A loop histidine stood out in the site that this antibody Fv covered on its target, the head decoration protein of Enterobacterales. Its ring offered both a flat face to pack against and nitrogens for hydrogen bonds.

Target: MSEEVLTYFQPLGDSDPVYTARGAADLSAATPALTPLMLNETGKLVAWDGTKAGTAVGLLALSVADSATQVTYFKSGSWRLEDIQWPHGVSDEHLKRNAFVGTALSVV

Starting design: VH: QVQLQESGPGLVKPSQTLSLTCSFSGFSLSTTGMGVGWIRQPSGKGLEWLAHIFSNDNKVYNPSLKSRLTISKDTSKNQVSLKITSVTAADTAVYFCARSDQYSNFFESWGQGTLVTVSS VL: DIQMTQSTSSLSASVGDRVTITCRASQSVRGFLNWYQQKPGKAVKLLIYWASTLQSGVPSRFSGSGSGTDYTLTISSLQQEDFATYFCQQSLDDPPTFGQGTKLEIK

Modelled complex:
């Protein structure tokens, strides 16, 4: 059962309330908080591979030290490009800015 | 148990191409996010990162050396190769390969290194 | 590029001493700071990642701390096998960059 935290967005750029969820995951290596996540072919959360815009579905909320089969992730909010832990080797800024198109997450 | 082993020519003449191979076991580049990087250390000097390659074939190069470096992988053989063109004496170093995944960018397991000397 | 500086190139100590090695980044690395041990002729060994997380198989006498630009590696009771060169490395940005190293020598 996922737990959602209901908070109010403050207008005009103060801290942004965010919603979280829990999901089944297949993380097999150390993964820092704020890593973009995607769904693999079996419907489990893995780190976003950085290959196609619009395929990221959330941000990892808590760092994973070695592996995880369940994670908490952010499903909404406005997140600065420089704060997100993008997969290394992905340099295209437009790919990153559009990673979450179609979700409640915004890259700013 | 993760293990990596570098192999190289030992001695290379200036202007030639240096070719290095990393053979590894205990992990696979078919696993999402896995990667292998190359780091070198000139005698008595610090560590200099050269390149990464990841399971999705993304490649990252040290910008100061980018025009001279080529990294590639053979996933079925558990091997990664690095080529450095137009070598000079400044390329004399111990060369290491190391496991490093795309999300953490630290080097959790290293080979013992292989010395390459560039000598005219 | 983020420059990593280890201001002490060499440090002498005795077995049993508490030793602290420092590392400074040219800008905040947000805790993405890792520590390595190197002995001549041996593979480099990861000790600490993300500032304070101990790698599996590393003795508990090793610990890391710090935030922002300033980080430390501490060995709480130095053992004979701990005499080596220690490097810090930032993993926040590409290229990953290393400090120059601190050689820990027998007094």

All structures and outcomes here were computed, so they are plausible predictions that no measurement has verified. Binder residues carry H: (heavy) or L: (light), and target residues, such as that histidine, H88, have no prefix. Numbering is sequential along each chain. Each mutant was built from and compared with the reference, the best design so far.

## Mutant 1: H:33

The mutation was G to N at position H:33, in CDR-H1, where glycine had no lasting target contact. The prediction was greatly improved binding, and this became the reference. The asparagine hydrogen-bonded to the backbone of A47, while H:Y103 gained contacts with T35, P36 and Q85. The new side chain may have helped seat the neighbouring CDR-H3.

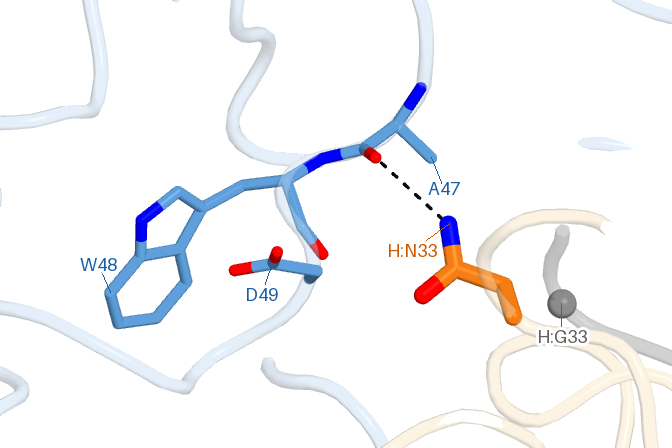
G to N at H:33 near A47, W48 and D49, with the old residue gray, the new orange and the target blue. Dashes in these pictures mark polar contacts in a single prediction; only those that persist from model to model count as bonds in the text.

## Mutant 2: H:58

In CDR-H2, N to D at position H:58 replaced an amide that hydrogen-bonded to the backbone of G89. On this prediction, binding was about the same, and the reference stood. Aspartate lay against G89 without that bond, suggesting the bond was worth little.

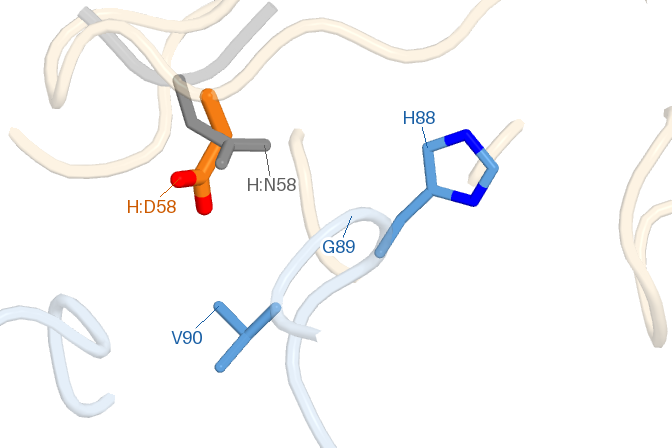
N to D at H:58, with H88, G89 and V90.

## Mutant 3: H:58

N to L at position H:58 exchanged the same G89-bonded amide for a hydrocarbon. With leucine in place, the modelled binder appeared to match the reference, which was kept. Leucine touched G89 and V90, so this position seemed to tolerate quite different chemistries.

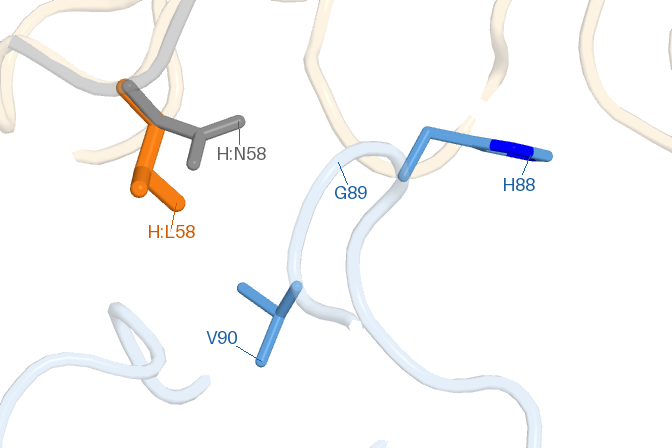
N to L at H:58, with H88, G89 and V90.

## Mutant 4: L:49

Y to W at position L:49 enlarged a framework residue that rested on A30 and hydrogen-bonded to the backbone of A65. When it was tried, computed binding dropped, so tyrosine stayed. Tryptophan touched both alanines but lost the bond, suggesting that the tyrosine hydroxyl mattered more than extra ring surface.

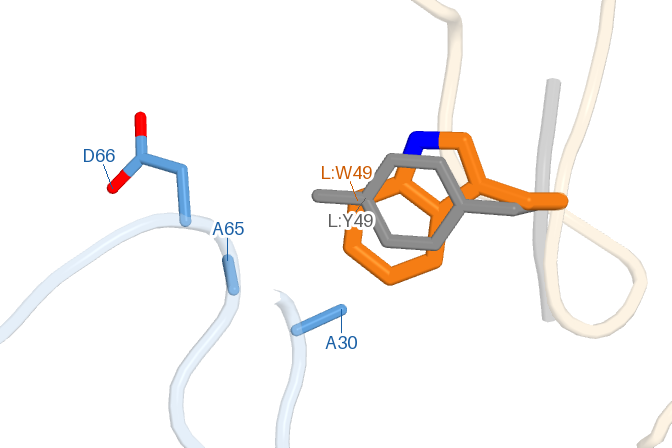
Y to W at L:49, beside A30, A65 and D66.

## Mutant 5: H:105

N to S at position H:105 shortened a CDR-H3 side chain lying against H88. The model indicated impaired binding, and asparagine was retained. Serine hydrogen-bonded to H88 but no longer packed against it, and the bond probably did not repay the lost fit.

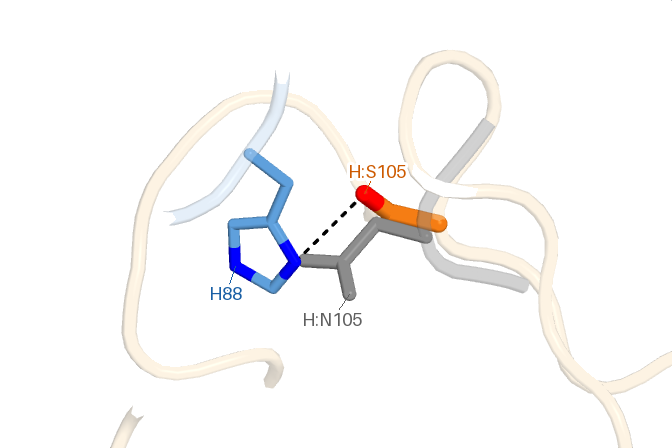
N to S at H:105, beside H88.

## Mutant 6: H:32, H:101, H:108

This mutant combined T to I at position H:32, D to F at H:101 and E to G at H:108. Threonine had touched D49, aspartate A29, and glutamate nothing consistently. Binding was predicted to be stronger, making this the reference.

Isoleucine reached M38 as well as D49, phenylalanine stayed on A29, and glycine made no stable contact. Nonpolar side chains plausibly suited the methionine and alanine, though no mutation could be credited alone. H:N33 lost its bond to A47, which therefore seemed dispensable.

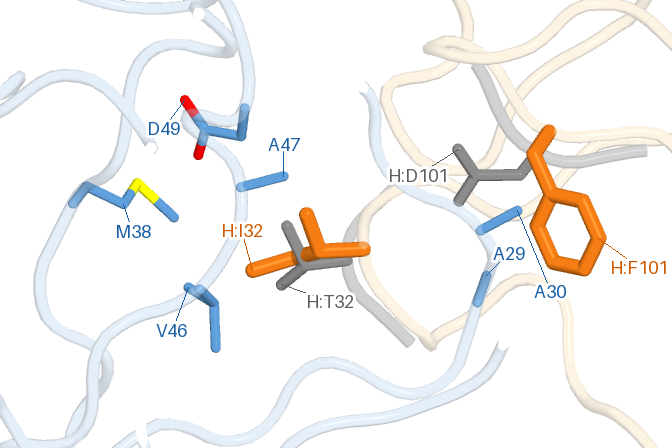
T to I at H:32 and D to F at H:101, with A29, A30, M38, V46, A47 and D49.

## Mutant 7: L:96

P to T at position L:96 altered a CDR-L3 residue with no persistent target contact. With threonine there, the binder appeared level with the reference in the model, and proline was kept. Threonine also stayed clear of the target, probably explaining the indifference.

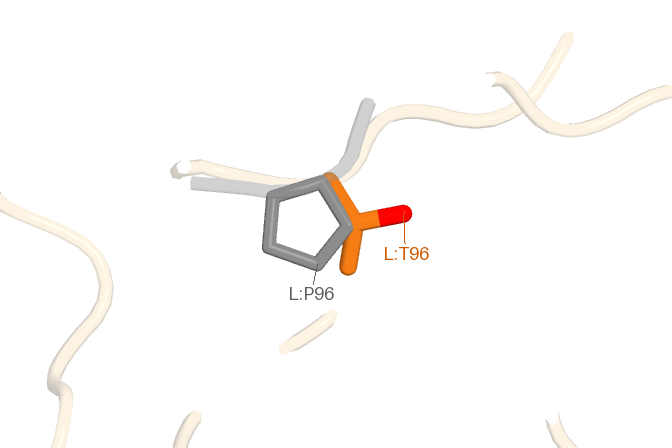
P to T at L:96, with no target residue close enough to show.

## Mutant 8: H:105, L:30, L:49

N to T at position H:105 came with R to Y at L:30 and Y to L at L:49. The asparagine had packed and bonded with H88, the arginine had grazed E82 and Q85, and the tyrosine had held A30 and the A65 backbone. Modelled binding fell sharply, and the set was dropped.

Threonine kept only a hydrogen bond to H88, L:Y30 found no regular partner, and leucine merely brushed A30 and A65. The losses at H:105 and L:49 echoed mutants 5 and 4, so both may have contributed.

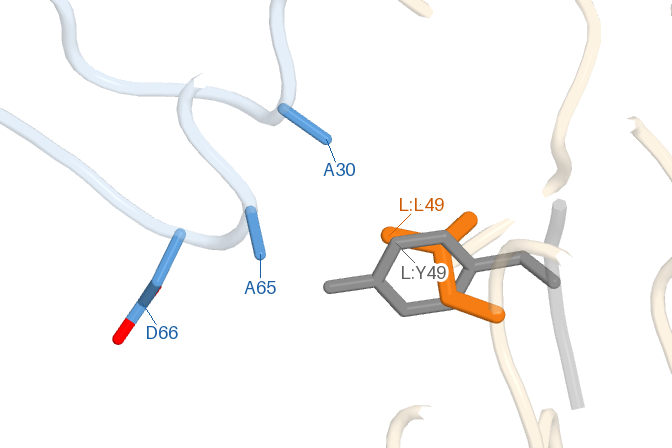
Y to L at L:49, beside A30, A65 and D66.

## Mutant 9: H:32, H:33, H:101

I to T at position H:32, N to G at H:33 and F to D at H:101 restored starting residues. Isoleucine had contacted M38 and D49, asparagine had skimmed A29, A30 and T31, and phenylalanine had rested on A29. The output was greatly impaired predicted binding, leaving the reference unchanged.

Threonine only grazed M38 and A47, aspartate only grazed A29, and glycine lost contact. H:Y103 also withdrew from P36, W48 and Q85, again suggesting that these positions helped seat it.

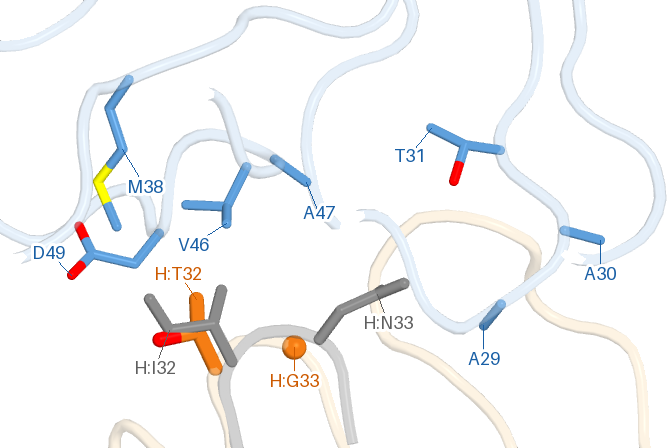
I to T at H:32 and N to G at H:33, with A29, A30, T31, M38, V46, A47 and D49.

## Mutant 10: L:91

S to V at position L:91 changed a CDR-L3 residue whose backbone hydrogen-bonded to H88. On this prediction, valine made binding weaker, and it was not kept. It scarcely reached H88, and H:Q102 lost packing and a hydrogen bond there. The branched side chain may have disturbed the arrangement around the histidine.

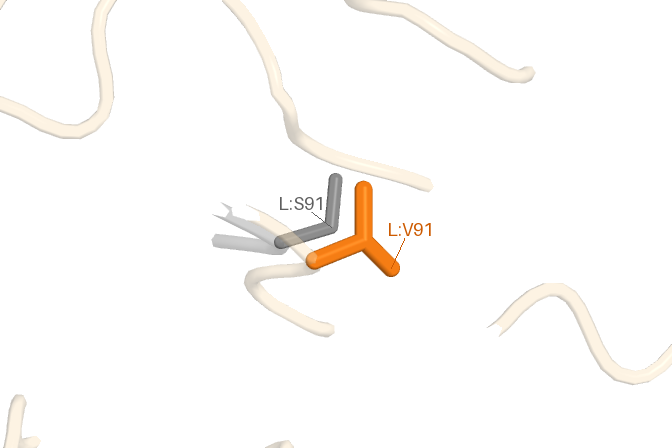
S to V at L:91, with no target residue near enough to draw.

## Mutant 11: H:54, H:58, L:30

The mutations were F to Y at position H:54, N to V at H:58 and R to K at L:30. Phenylalanine had lightly touched H88, asparagine had packed and bonded with G89, and arginine had brushed E82 and Q85. With these in place, the modelled binder appeared to outbind the reference, and replaced it.

Tyrosine settled against H88, valine lay on G89, and lysine had no sustained contact. Given the earlier tolerance at H:58, firmer packing on H88 was a plausible cause, but it was not isolated.

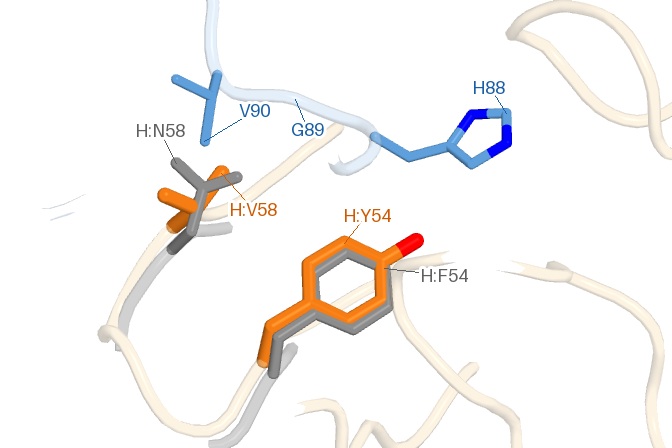
N to V at H:58 and F to Y at H:54, with H88, G89 and V90.

## Mutant 12: H:103

Y to F at position H:103 removed a hydroxyl in CDR-H3. The tyrosine had nestled among T35, P36, A47, W48, Q85, W86 and P87, hydrogen-bonding to the W48 backbone. When phenylalanine was tried, computed binding dropped, and tyrosine stayed. Of those partners only A47 remained, suggesting that the hydroxyl had anchored the whole ring in its pocket.

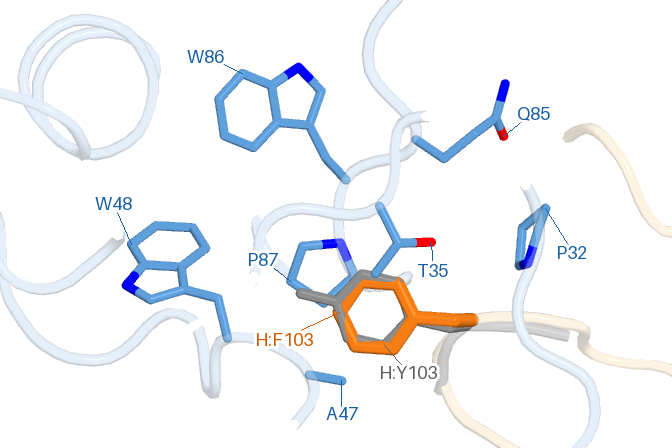
Y to F at H:103, among P32, T35, A47, W48, Q85, W86 and P87.

## Mutant 13: H:54, H:56, L:50

Y to Q at position H:54 accompanied N to Y at H:56 and W to Q at L:50. The tyrosine had leaned on H88, the asparagine had bonded to the D49 backbone, and the CDR-L2 tryptophan had covered A30, T31, P32 and V64. The model indicated severely impaired binding, and the reference held.

H:Q54 lost H88 and L:Q50 just reached P32, although H:Y56 lay against D49 and T51. Flexible, polar glutamines probably could not replace broad aromatic faces, but the blame could not be apportioned.

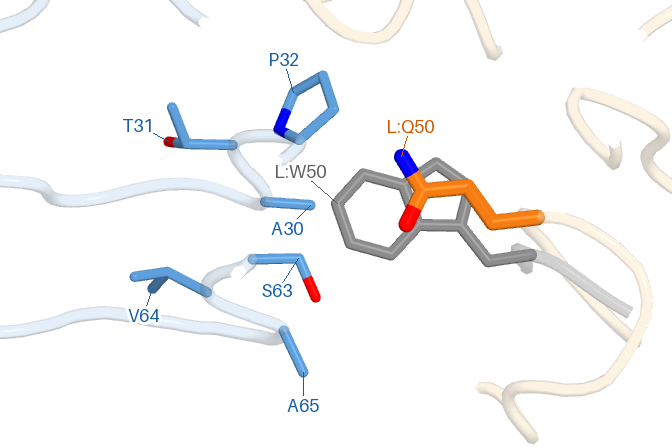
W to Q at L:50, with A30, T31, P32, S63, V64 and A65.

## Mutant 14: H:101, H:103, L:91

This mutant joined F to Y at position H:101, Y to F at H:103 and S to R at L:91. The old residues had, respectively, touched A29, filled the pocket by W48 and grazed H88. Binding was predicted to be weaker, and none was carried forward.

H:Y101 kept A29, and arginine packed and bonded with H88, but H:F103 touched only A29, T31 and A47. Added contacts at the histidine apparently did not offset leaving the pocket.

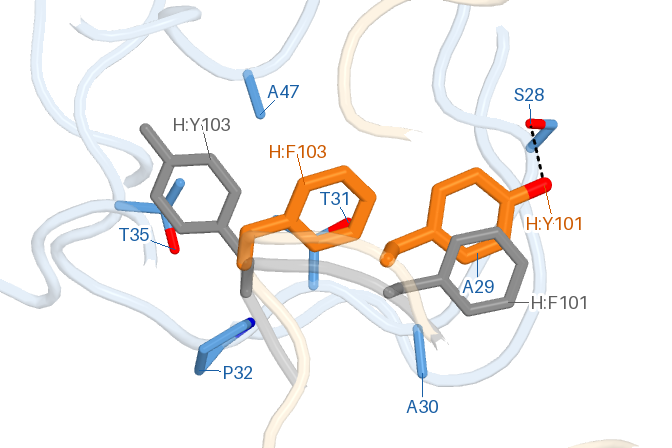
Y to F at H:103 and F to Y at H:101, with S28, A29, A30, T31, P32, T35 and A47.

## Mutant 15: H:32, H:33, H:105

I to T at position H:32 and N to G at H:33 were combined with N to Q at H:105. Previously, H:I32 had met M38 and D49, H:N33 had skimmed A29, and H:N105 had packed and bonded with H88. So altered, the binder appeared to fall far short of the reference in the model, and was set aside.

Threonine touched M38, V46 and D49, glycine had no regular partner, and glutamine met H88 without a hydrogen bond. Losing H:N33 probably mattered, given mutant 1, and the longer amide may have added to the cost.

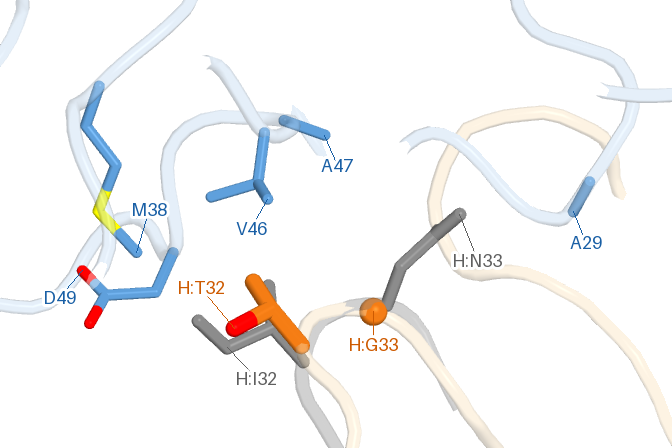
I to T at H:32 and N to G at H:33, with A29, M38, V46, A47 and D49.

## Mutant 16: H:103, H:105, L:91

Y to F at position H:103 came with N to S at H:105 and S to N at L:91. Tyrosine had occupied the W48 pocket, while the asparagine had gripped H88 and the serine had brushed it. On trying these, computed binding dropped, and the reference remained.

Phenylalanine again sat on A29, T31 and A47, H:S105 hardly reached H88, and L:N91 made no lasting contact. Both heavy-chain mutations had been unfavorable alone and likely contributed here.

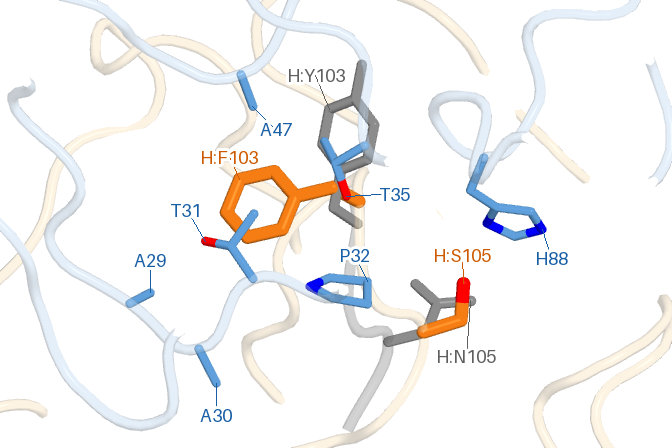
Y to F at H:103 and N to S at H:105, with A29, A30, T31, P32, T35, A47 and H88.

## What the predictions favored

Mutant 11, which also carried the mutations of mutants 1 and 6, was the best design, with predicted binding far stronger than at the start and a confidently modelled interface.

Final design: VH: QVQLQESGPGLVKPSQTLSLTCSFSGFSLSTINMGVGWIRQPSGKGLEWLAHIYSNDVKVYNPSLKSRLTISKDTSKNQVSLKITSVTAADTAVYFCARSFQYSNFFGSWGQGTLVTVSS VL: DIQMTQSTSSLSASVGDRVTITCRASQSVKGFLNWYQQKPGKAVKLLIYWASTLQSGVPSRFSGSGSGTDYTLTISSLQQEDFATYFCQQSLDDPPTFGQGTKLEIK

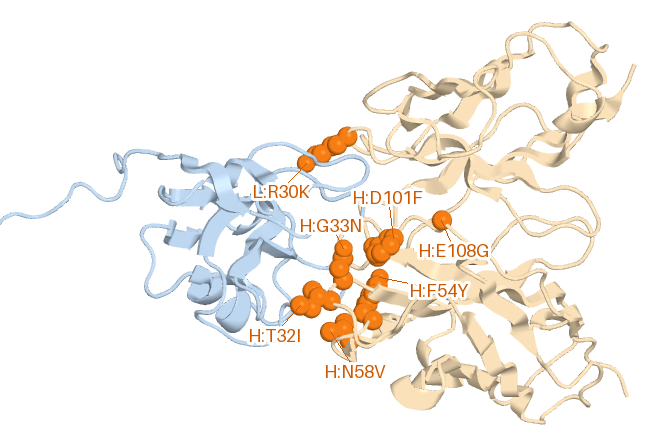
The whole final complex, with the target pale blue, the binder pale orange and side chains that differ from the start as orange spheres.

The predictions favored a binder that engaged three areas. The pocket by W48 called for tyrosine at H:103, with its hydroxyl reaching the target backbone. H88 was best enclosed by packing and hydrogen bonds together, from H:Q102, H:N105, L:D94 and an aromatic ring at H:54. The surface around A30, P32 and A65 suited a broad ring at L:50 and a hydrogen-bonding tyrosine at L:49.

Nearby, asparagine was strongly preferred to glycine at H:33, although its faint final contacts did not explain why. Nonpolar residues at H:32 and H:101 were favored as part of a group, while H:58 and L:96 tolerated the substitutions tried. The changes to avoid were removing the hydroxyl at H:103, replacing L:Y49, resizing H:N105, placing valine at L:91 and, probably, trading interface aromatics for flexible polar side chains.